# Substitutions in a minibinder against a DUF6841 protein

The binder was modelled covering a face of β-strands, and the loops around it, on a DUF6841 domain-containing protein from Flavobacteriales. All structures and outcomes described here were computed, and none was measured.

Target sequence: MVRRLILLLLFITLVSCDSKSDLKVDSTIEQTFTNYVEYWSDGDFDKIVNDIYGVPFVLYNQDSTVVMNTEKEVKDFLISAFETLDSNNYGYSIRNKWEHFKSDKNLSIIEMNFTRYLKDSTIMGASERSTSYILRKYNGNHKIVGMIPHTPISE

Starting minibinder, 93 residues: MDKEEIVKKLKEKLGLEDFEVEPLELDLDDVVLDEDFDTVYFSLDGEKKEVEDAYIVIFNIMEILEDGKKNIAYAIAVVSKDGEGFPKRPELI

This is the structural model for those sequences.
Amino acid sequence: MVRRLILLLLFITLVSCDSKSDLKVDSTIEQTFTNYVEYWSDGDFDKIVNDIYGVPFVLYNQDSTVVMNTEKEVKDFLISAFETLDSNNYGYSIRNKWEHFKSDKNLSIIEMNFTRYLKDSTIMGASERSTSYILRKYNGNHKIVGMIPHTPISE
Amino acid sequence: MDKEEIVKKLKEKLGLEDFEVEPLELDLDDVVLDEDFDTVYFSLDGEKKEVEDAYIVIFNIMEILEDGKKNIAYAIAVVSKDGEGFPKRPELI
């Protein structure tokens, strides 16, 4: 454990002499998810379509897989999803915790635990929700191209 | 690199012998999880891990019922080329 941390610190030190932003993979993806939660909470679908989601985008439901090949299909999905949330008095989401898995092929996977709140700040539905997100890097930015919502046993 | 053999090893390691476990197939244009081993980096409990010649597996854990199967969890594992897995099992409620 300590030896791997020392090696990672040594590697980061060497690369940091060249570029600060390129060495902070976690901070780049963290910013993407910070923006994502904010945009969802604000209902800013245009920013999600343009800056967060990429195409083709795949939604892995328990019973089916939905492939969205265009930004219009993604936007229609987001509008429908938010209309459902809003009709049930959705207010905002808060990220509780997350895990990050990265490969050298520009693949990253985030497992995020979050809570939805009503407009009055009481909990909306399940107290903890979990979703796995698949990210791919486009032009220096990470975009979500896949989503695997987990279903709590009690829902 | 046989997905069925990897799933069998993961079931044994995680104690999931009584459940049905299926890996998810991800075939995105320039990302294929099930065909390409690579160096995988991940954070587990705030500590960085590195596994060479590995890939990320997302799989569906299902309870077998009399009239079908019911999903109870999705799980993520990092699997090496030799079938050694570093699974992340979500907490069951």
């Amino acid at each position: 454990m300590v030896r791997r941390l020392i090696l990672l610190l040594l590697f980061i030190t060497l690369v940091s002499c060249d570029s600060k932003s390129d060495l902070k993979v976690d901070s780049t993806i963290e910013q993407t998810f910070t923006n994502y939660v904010e945009y969802w909470s604000d209902g800013d679908f245009d920013k999600i379509v343009n800056d967060i989601y990429g195409v083709p985008f795949v939604l892995y439901n328990q019973d089916s897989t939905v492939v969205m090949n265009t930004e219009k299909e993604v936007k229609d999905f987001l509008i429908s999803a938010f209309e459902t949330l809003d009709s049930n008095n959705y207010g905002y989401s808060i990220r509780n915790k997350w895990e990050h898995f990265k490969s050298d092929k520009n693949l990253s996977i985030i497992e995020m635990n979050f809570t939805r709140y009503l407009k009055d700040s009481t909990i909306m539905g399940a107290s903890e929700r979990s979703t796995s997100y698949i990210l791919r890097k486009y032009n220096g930015n990470h975009k979500i191209v896949g989503m695997i919502p987990h279903t709590p046993i009690s829902e | 690199m046989d997905k069925e053999e990897i799933v069998k090893k993961l079931k044994e390691k995680l104690g999931l012998e009584d459940f049905e476990v299926e890996p998810l197939e991800l075939d995105l244009d320039d990302v294929v999880l099930d065909e390409d081993f690579d160096t995988v980096y991940f954070s587990l409990d705030g500590e960085k891990k590195e596994v060479e010649d590995a890939y990320i597996v997302i799989f569906n854990i299902m309870e077998i019922l009399e009239d079908g199967k019911k999903n109870i969890a999705y799980a993520i594992a990092v699997v090496s080329k030799d079938g050694e897995g570093f699974p992340k099992r979500p907490e069951l409620i």

Each round was compared with the baseline, the best design up to that point. Substitutions always refer to the binder.

## The strand face and its flanking loops

Carrying Glu47Phe/Tyr74Arg/Ile93Val, the binder was predicted to attach far less firmly in round 1. Tyr74, on a strand, had rested against target Ile148 and His150, whereas the other two residues made little or no contact. Arginine may have been a poor substitute for that ring, but no reliable complex emerged to show it.

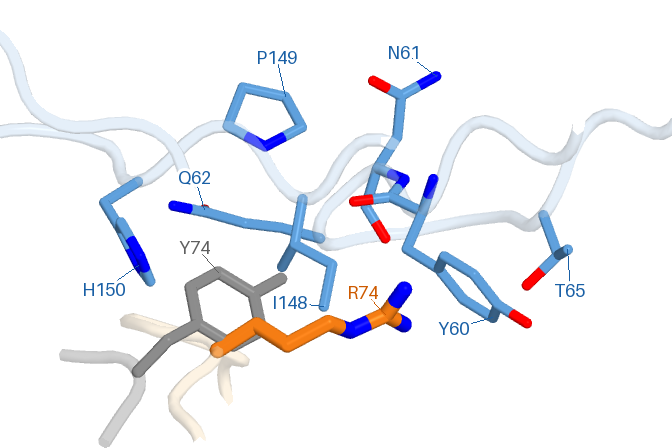
Tyr74Arg overlaid on the earlier pose near target Ile148 and His150, with the old side chain gray, the new one orange and target residues blue. Only one of the repeated predictions is pictured each time, with dashes for its possible hydrogen bonds; the text follows the consensus of the predictions, so the two can differ.

In round 2, predicted binding by the Asp36Trp/Asp38Tyr/Ile76Lys variant trailed the baseline by a wide margin. Both loop aspartates had touched target Lys105, and Ile76 had lain against target Phe101 and Glu111. Losing acids beside a lysine, or placing a charge against a phenyl ring, could each have been costly, though the placement was too uncertain to tell.

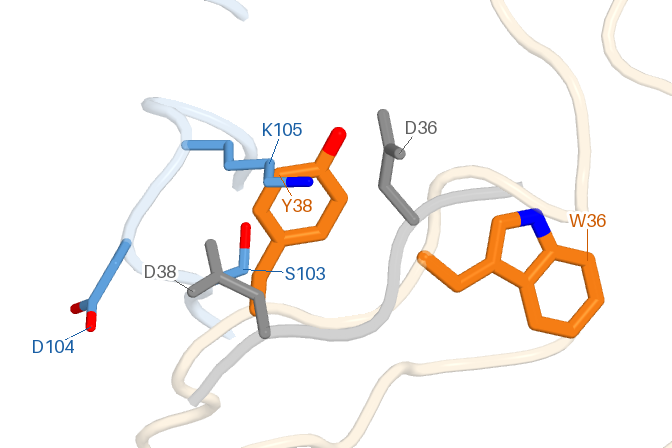
Asp38Tyr and Asp36Trp overlaid on the earlier pose beside target Ser103, Asp104 and Lys105.

Swapping in Leu26Ile/Asp30Ser/Asp38Asn in round 3 left a much weaker predicted binder, with no dependable docking. Leu26 had contacted target Tyr60 and Ile134, while Asp30 had no lasting partner. Asp38 had hydrogen-bonded to the backbone of target Asp104 and Lys105. Any relief from removing its charge near Asp104 did not rescue the combination.

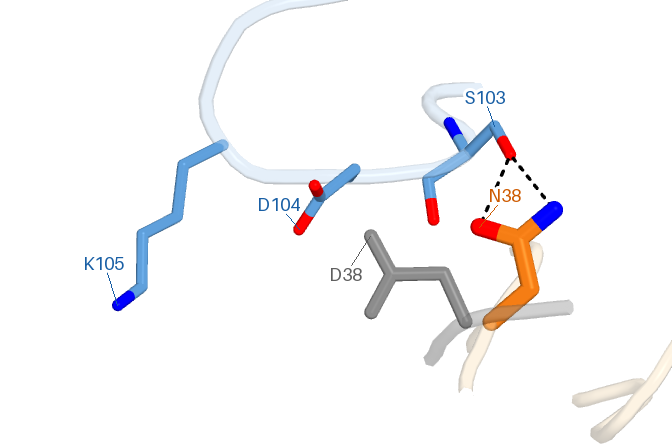
Asp38Asn beside target Ser103, Asp104 and Lys105.

The computed verdict on Leu24Met/Asp34Gln/Lys48Asp in round 4 was improved binding, and this variant became the baseline. The pose shifted, and Asp48, on a strand, reached target Leu23, where lysine had made no steady contact. Met24 only grazed target Ile148, against which leucine had nestled, and position 34 stayed free. These contacts did not clearly explain the gain.

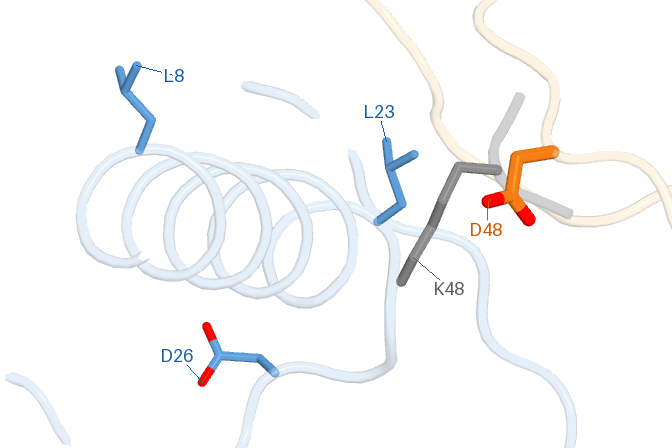
Lys48Asp with target Leu8, Leu23 and Asp26.

## Around target Phe101 and the adjoining strand edge

When Ser43Tyr/Val78Phe was introduced in round 5, predicted binding declined sharply. Ser43 had brushed target His100, and Val78 had sat against target Phe101. Two new aromatic rings on the binder's strands may have crowded this region, although the variant could not be placed reliably.

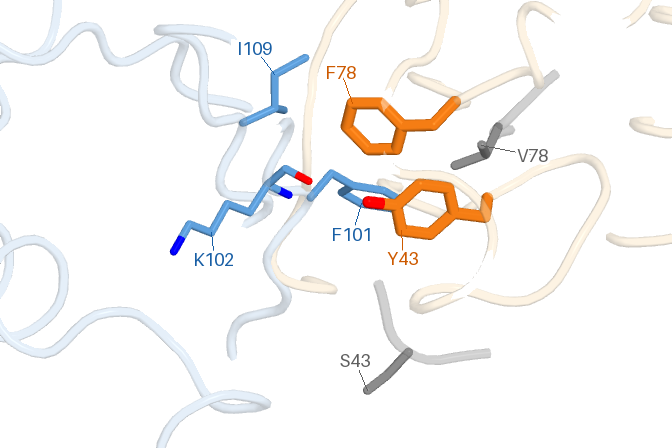
Val78Phe and Ser43Tyr overlaid on the earlier pose near target Phe101, Lys102 and Ile109.

In silico, Thr39Phe/Glu47Tyr/Tyr74Lys greatly lowered affinity in round 6 and gave no trustworthy complex. In the baseline, Tyr74 now hydrogen-bonded to target Glu111 and lay against Ser130 and His150, combining a polar group with a flat surface that lysine lacks. Thr39 had paired with the backbone of target Asp104, while Glu47 had no steady partner.

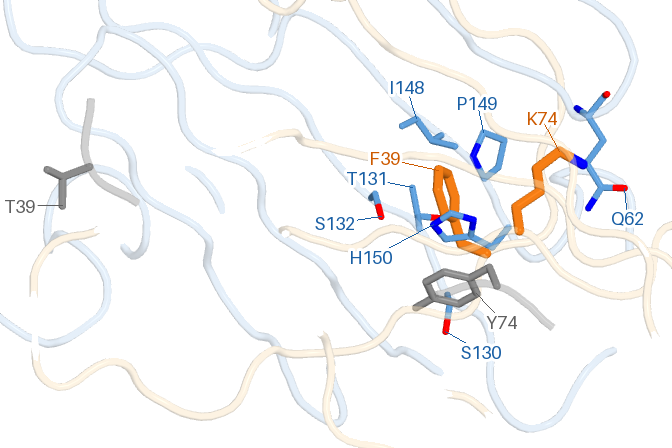
Thr39Phe and Tyr74Lys overlaid on the earlier pose, with target Ser130, Ile148 and His150 among the residues drawn.

Carrying Val31Phe/Val32Trp/Phe42Thr, the binder was expected to attach less firmly in round 7. The loop valines had lightly touched target Arg136, but their bulky replacements found no stable contact. In a shifted pose, Thr42 still met target Phe101 and added a hydrogen bond to the His100 backbone, as did binder Ser43. The new bonds apparently did not offset the other changes, including loss of the Phe42 ring.

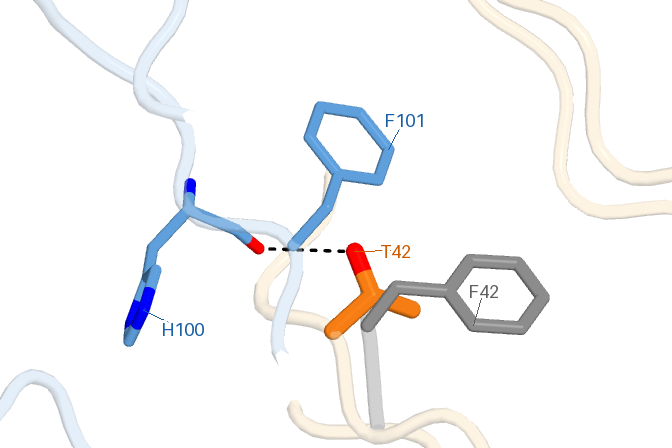
Phe42Thr beside target His100 and Phe101.

In round 8, modelled binding by the Glu35Gln/Asp38Glu/Phe42Tyr variant fell short of the baseline. Asp38 had leaned on target Asp104 and Lys105, and the longer Glu38 formed a salt bridge with Lys105 and a hydrogen bond to Ser103. Tyr42 kept the contact with target Phe101, and position 35 remained unengaged. The pose moved and binder Tyr41 lost contact with target Asp104, but the decline had no obvious single cause.

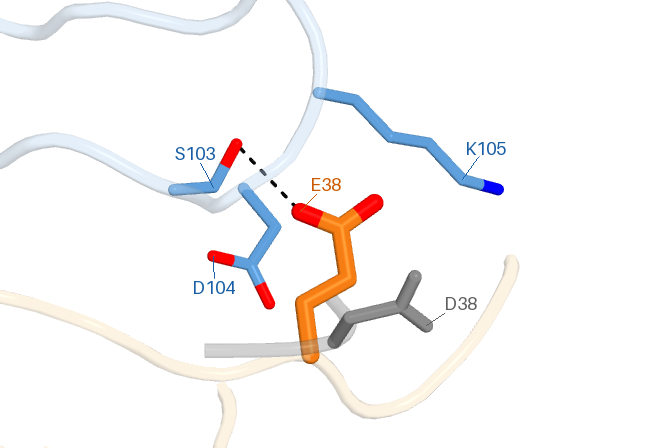
Asp38Glu beside target Ser103, Asp104 and Lys105.

## The target loop at Asp104

Swapping in Asp38Glu/Thr39Val/Met62Tyr in round 9 produced a stronger predicted binder, which became the baseline. Val39 preserved the backbone pairing with target Asp104 and made further contact with it. Glu38 bonded to Asp104 through its own backbone despite their like charges, while position 62 stayed off the interface. Since Asp38Glu had also appeared in round 8, its value could not be separated from that of its companions.

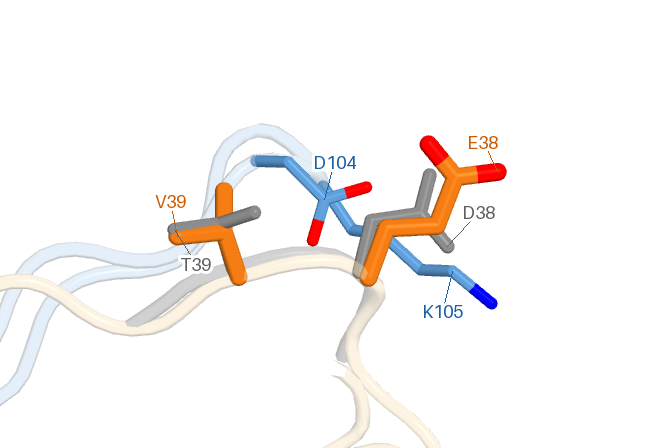
Asp38Glu and Thr39Val beside target Asp104 and Lys105.

For Phe37Ile/Glu38Pro/Lys88Arg in round 10, the computed verdict was greatly reduced binding, with the placement unresolved. Phe37 had covered target Ser103, Lys105 and Leu107, and Lys88 had formed a salt bridge with target Glu99. Proline lacks an amide hydrogen and restricts the backbone, so it may have disturbed the bond from position 38 to target Asp104.

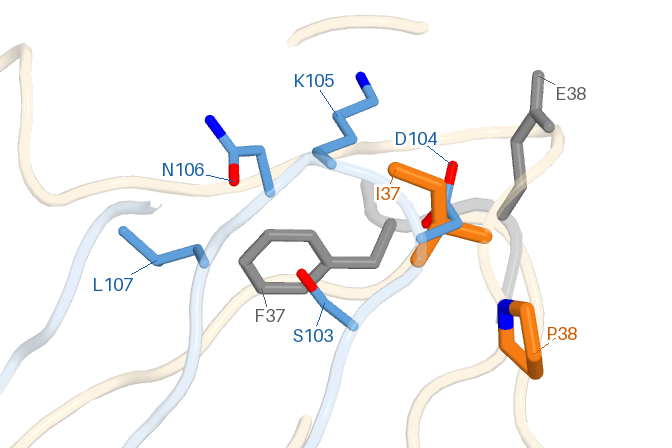
Phe37Ile and Glu38Pro overlaid on the earlier pose along target Ser103 to Leu107.

When Asp36Pro/Ser43Ala/Ile93Arg entered the baseline in round 11, predicted binding dropped steeply and no convincing complex formed. Asp36 and Ser43 had only skimmed target Lys105 and Glu99, respectively, while the terminal Ile93 had rested on target His150. A stiffened loop or the loss of that nonpolar contact were possible explanations.

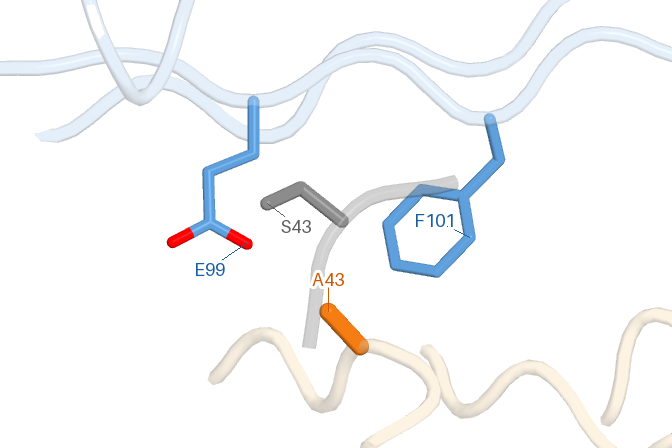
Ser43Ala overlaid on the earlier pose near target Glu99 and Phe101.

In silico, Glu25Lys/Val39Thr raised affinity substantially in round 12, and both substitutions were carried forward. Restoring threonine kept valine's branched shape and backbone bonds while adding a hydroxyl, which hydrogen-bonded to target Asp104. Lys25, like the glutamate, only brushed target Tyr60, but neighboring binder Leu26 gained a backbone hydrogen bond to that tyrosine. Either substitution could have contributed.

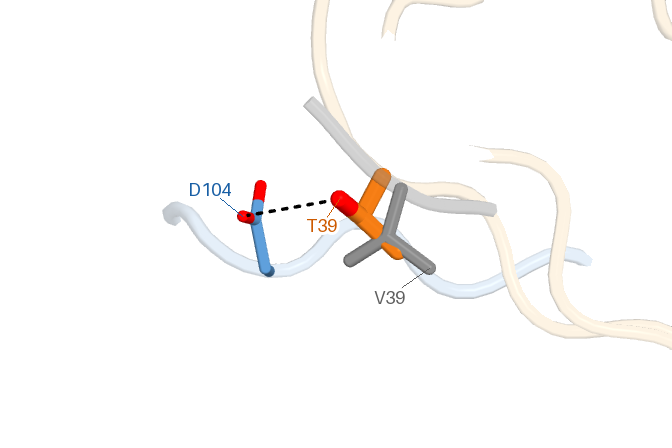
Val39Thr beside target Asp104.

## The surface from target Tyr60 to His150

Carrying Val31Ile/Thr39Ile/Tyr74Lys, the binder was predicted to attach much less firmly in round 13. The pose shifted, and Ile31 left the contacts that valine had made with target Pro56 and Val58. Ile39 retained only the backbone pairing with target Asp104. Lys74, despite its complementary charge, did not keep tyrosine's bond to target Glu111 and lay toward Tyr60, Asn61 and Ile148 instead.

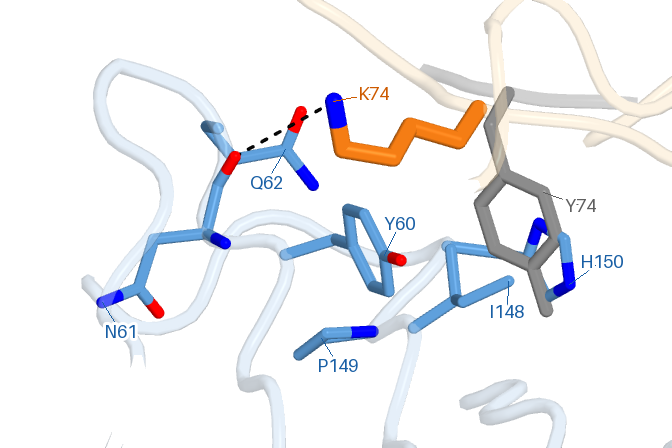
Tyr74Lys near target Tyr60, Asn61, Ile148 and His150, with the old binder overlaid on the new pose.

In round 14, computed binding by the Gln34Ala/Ile58Phe/Lys88Arg variant lagged far behind the baseline. Phe58, on a strand, pressed against target Ser132 and Ile148, which isoleucine had only grazed, and Arg88 bridged target Glu111 as well as Glu99. However, Ala34 lost glutamine's contact with target Leu107, and binder Leu28 and Val31 left target Val58. The local gains may have come at the expense of the loop's fit.

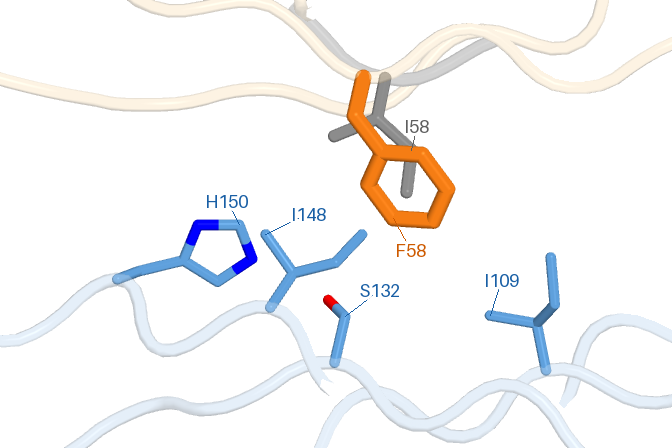
Ile58Phe among target Ile109, Ser132, Ile148 and His150.

Swapping in Thr39Ala/Tyr74Gln in round 15 left a far weaker predicted binder. Ala39 kept only the backbone pairing with target Asp104, and Gln74 moved from target Glu111 and Ser130 toward Gln62 and Ile148. As in round 13, the pose shifted and binder Leu26 lost its bond to target Tyr60. This suggested that Thr39, Tyr74 or both helped hold the binder in register.

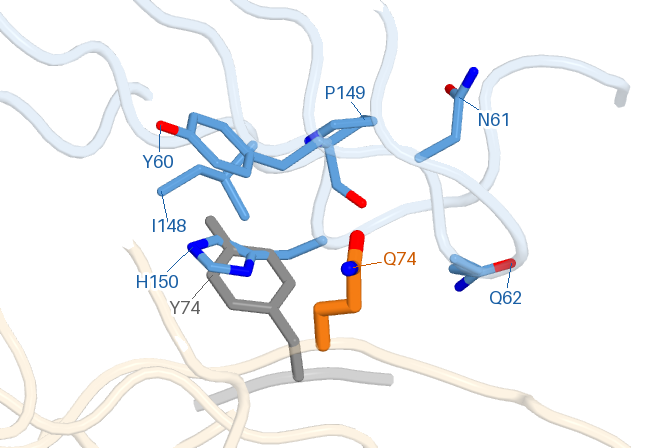
Tyr74Gln near target Gln62, Ile148 and His150, with the old binder overlaid on the new pose.

The modelled verdict on Leu33Val/Phe37Tyr in round 16 was sharply reduced binding. Val33 still touched target Leu107 and Ile134 but lost leucine's backbone hydrogen bond to Arg136, and Tyr37 gave up a faint contact with target Lys105. Binder Met24 and Leu26 also released target Ile148 and Tyr60, respectively, suggesting that the disturbance spread along the loop.

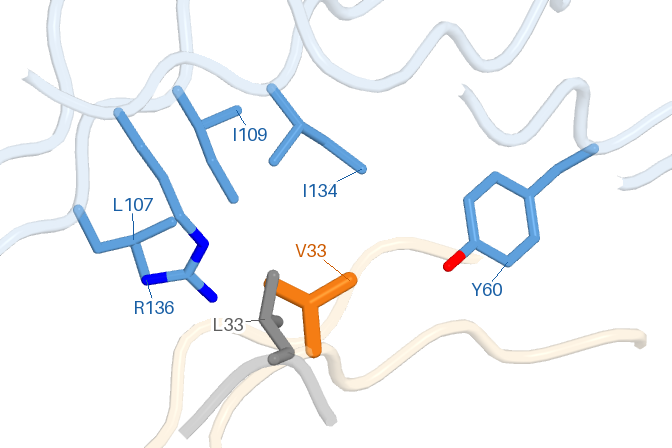
Leu33Val among target Tyr60, Leu107, Ile109, Ile134 and Arg136.

## The complete interface

The round 12 design was the best overall, with a confidently modelled interface and far better predicted binding than the start. It differed from the start by Leu24Met/Glu25Lys/Asp34Gln/Asp38Glu/Lys48Asp/Met62Tyr.

Final sequence: MDKEEIVKKLKEKLGLEDFEVEPMKLDLDDVVLQEDFETVYFSLDGEDKEVEDAYIVIFNIYEILEDGKKNIAYAIAVVSKDGEGFPKRPELI

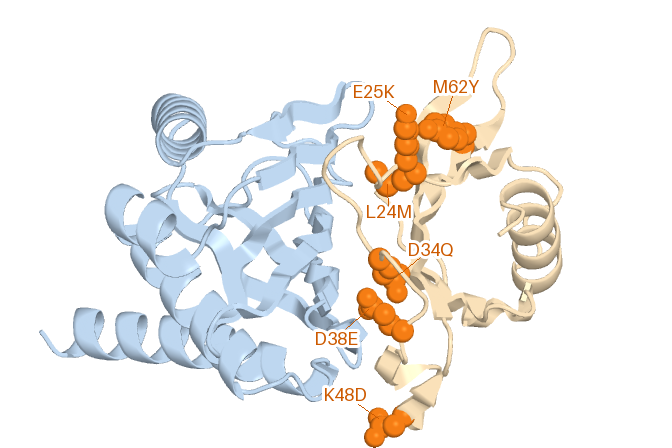
The final complex, with the target pale blue, the binder pale orange and side chains that differ from the start as orange spheres.

Because substitutions always came in groups, preferences at single positions remained inferences. The predictions favored backbone pairing of binder Thr39 and Tyr41 with target Asp104 and Lys102, ideally with a small hydroxyl side chain at 39. They favored nonpolar cover of target Phe101 by Phe42, Ile76 and Val78, a tyrosine at 74 reaching target Glu111 and His150, and Lys88 paired with target Glu99. In the long binder loop, aliphatic Leu26, Leu28, Val31 and Leu33 suited the surface from target Pro56 and Tyr60 to Leu107 and Ile134.

The predictions disfavored combinations that replaced Tyr74, put proline at 36 or 38, placed bulky rings at 31, 32, 58 or 78, or shortened Leu33. Above all, they favored keeping the long loop seated, since new salt bridges and hydrogen bonds elsewhere did not reliably improve a design.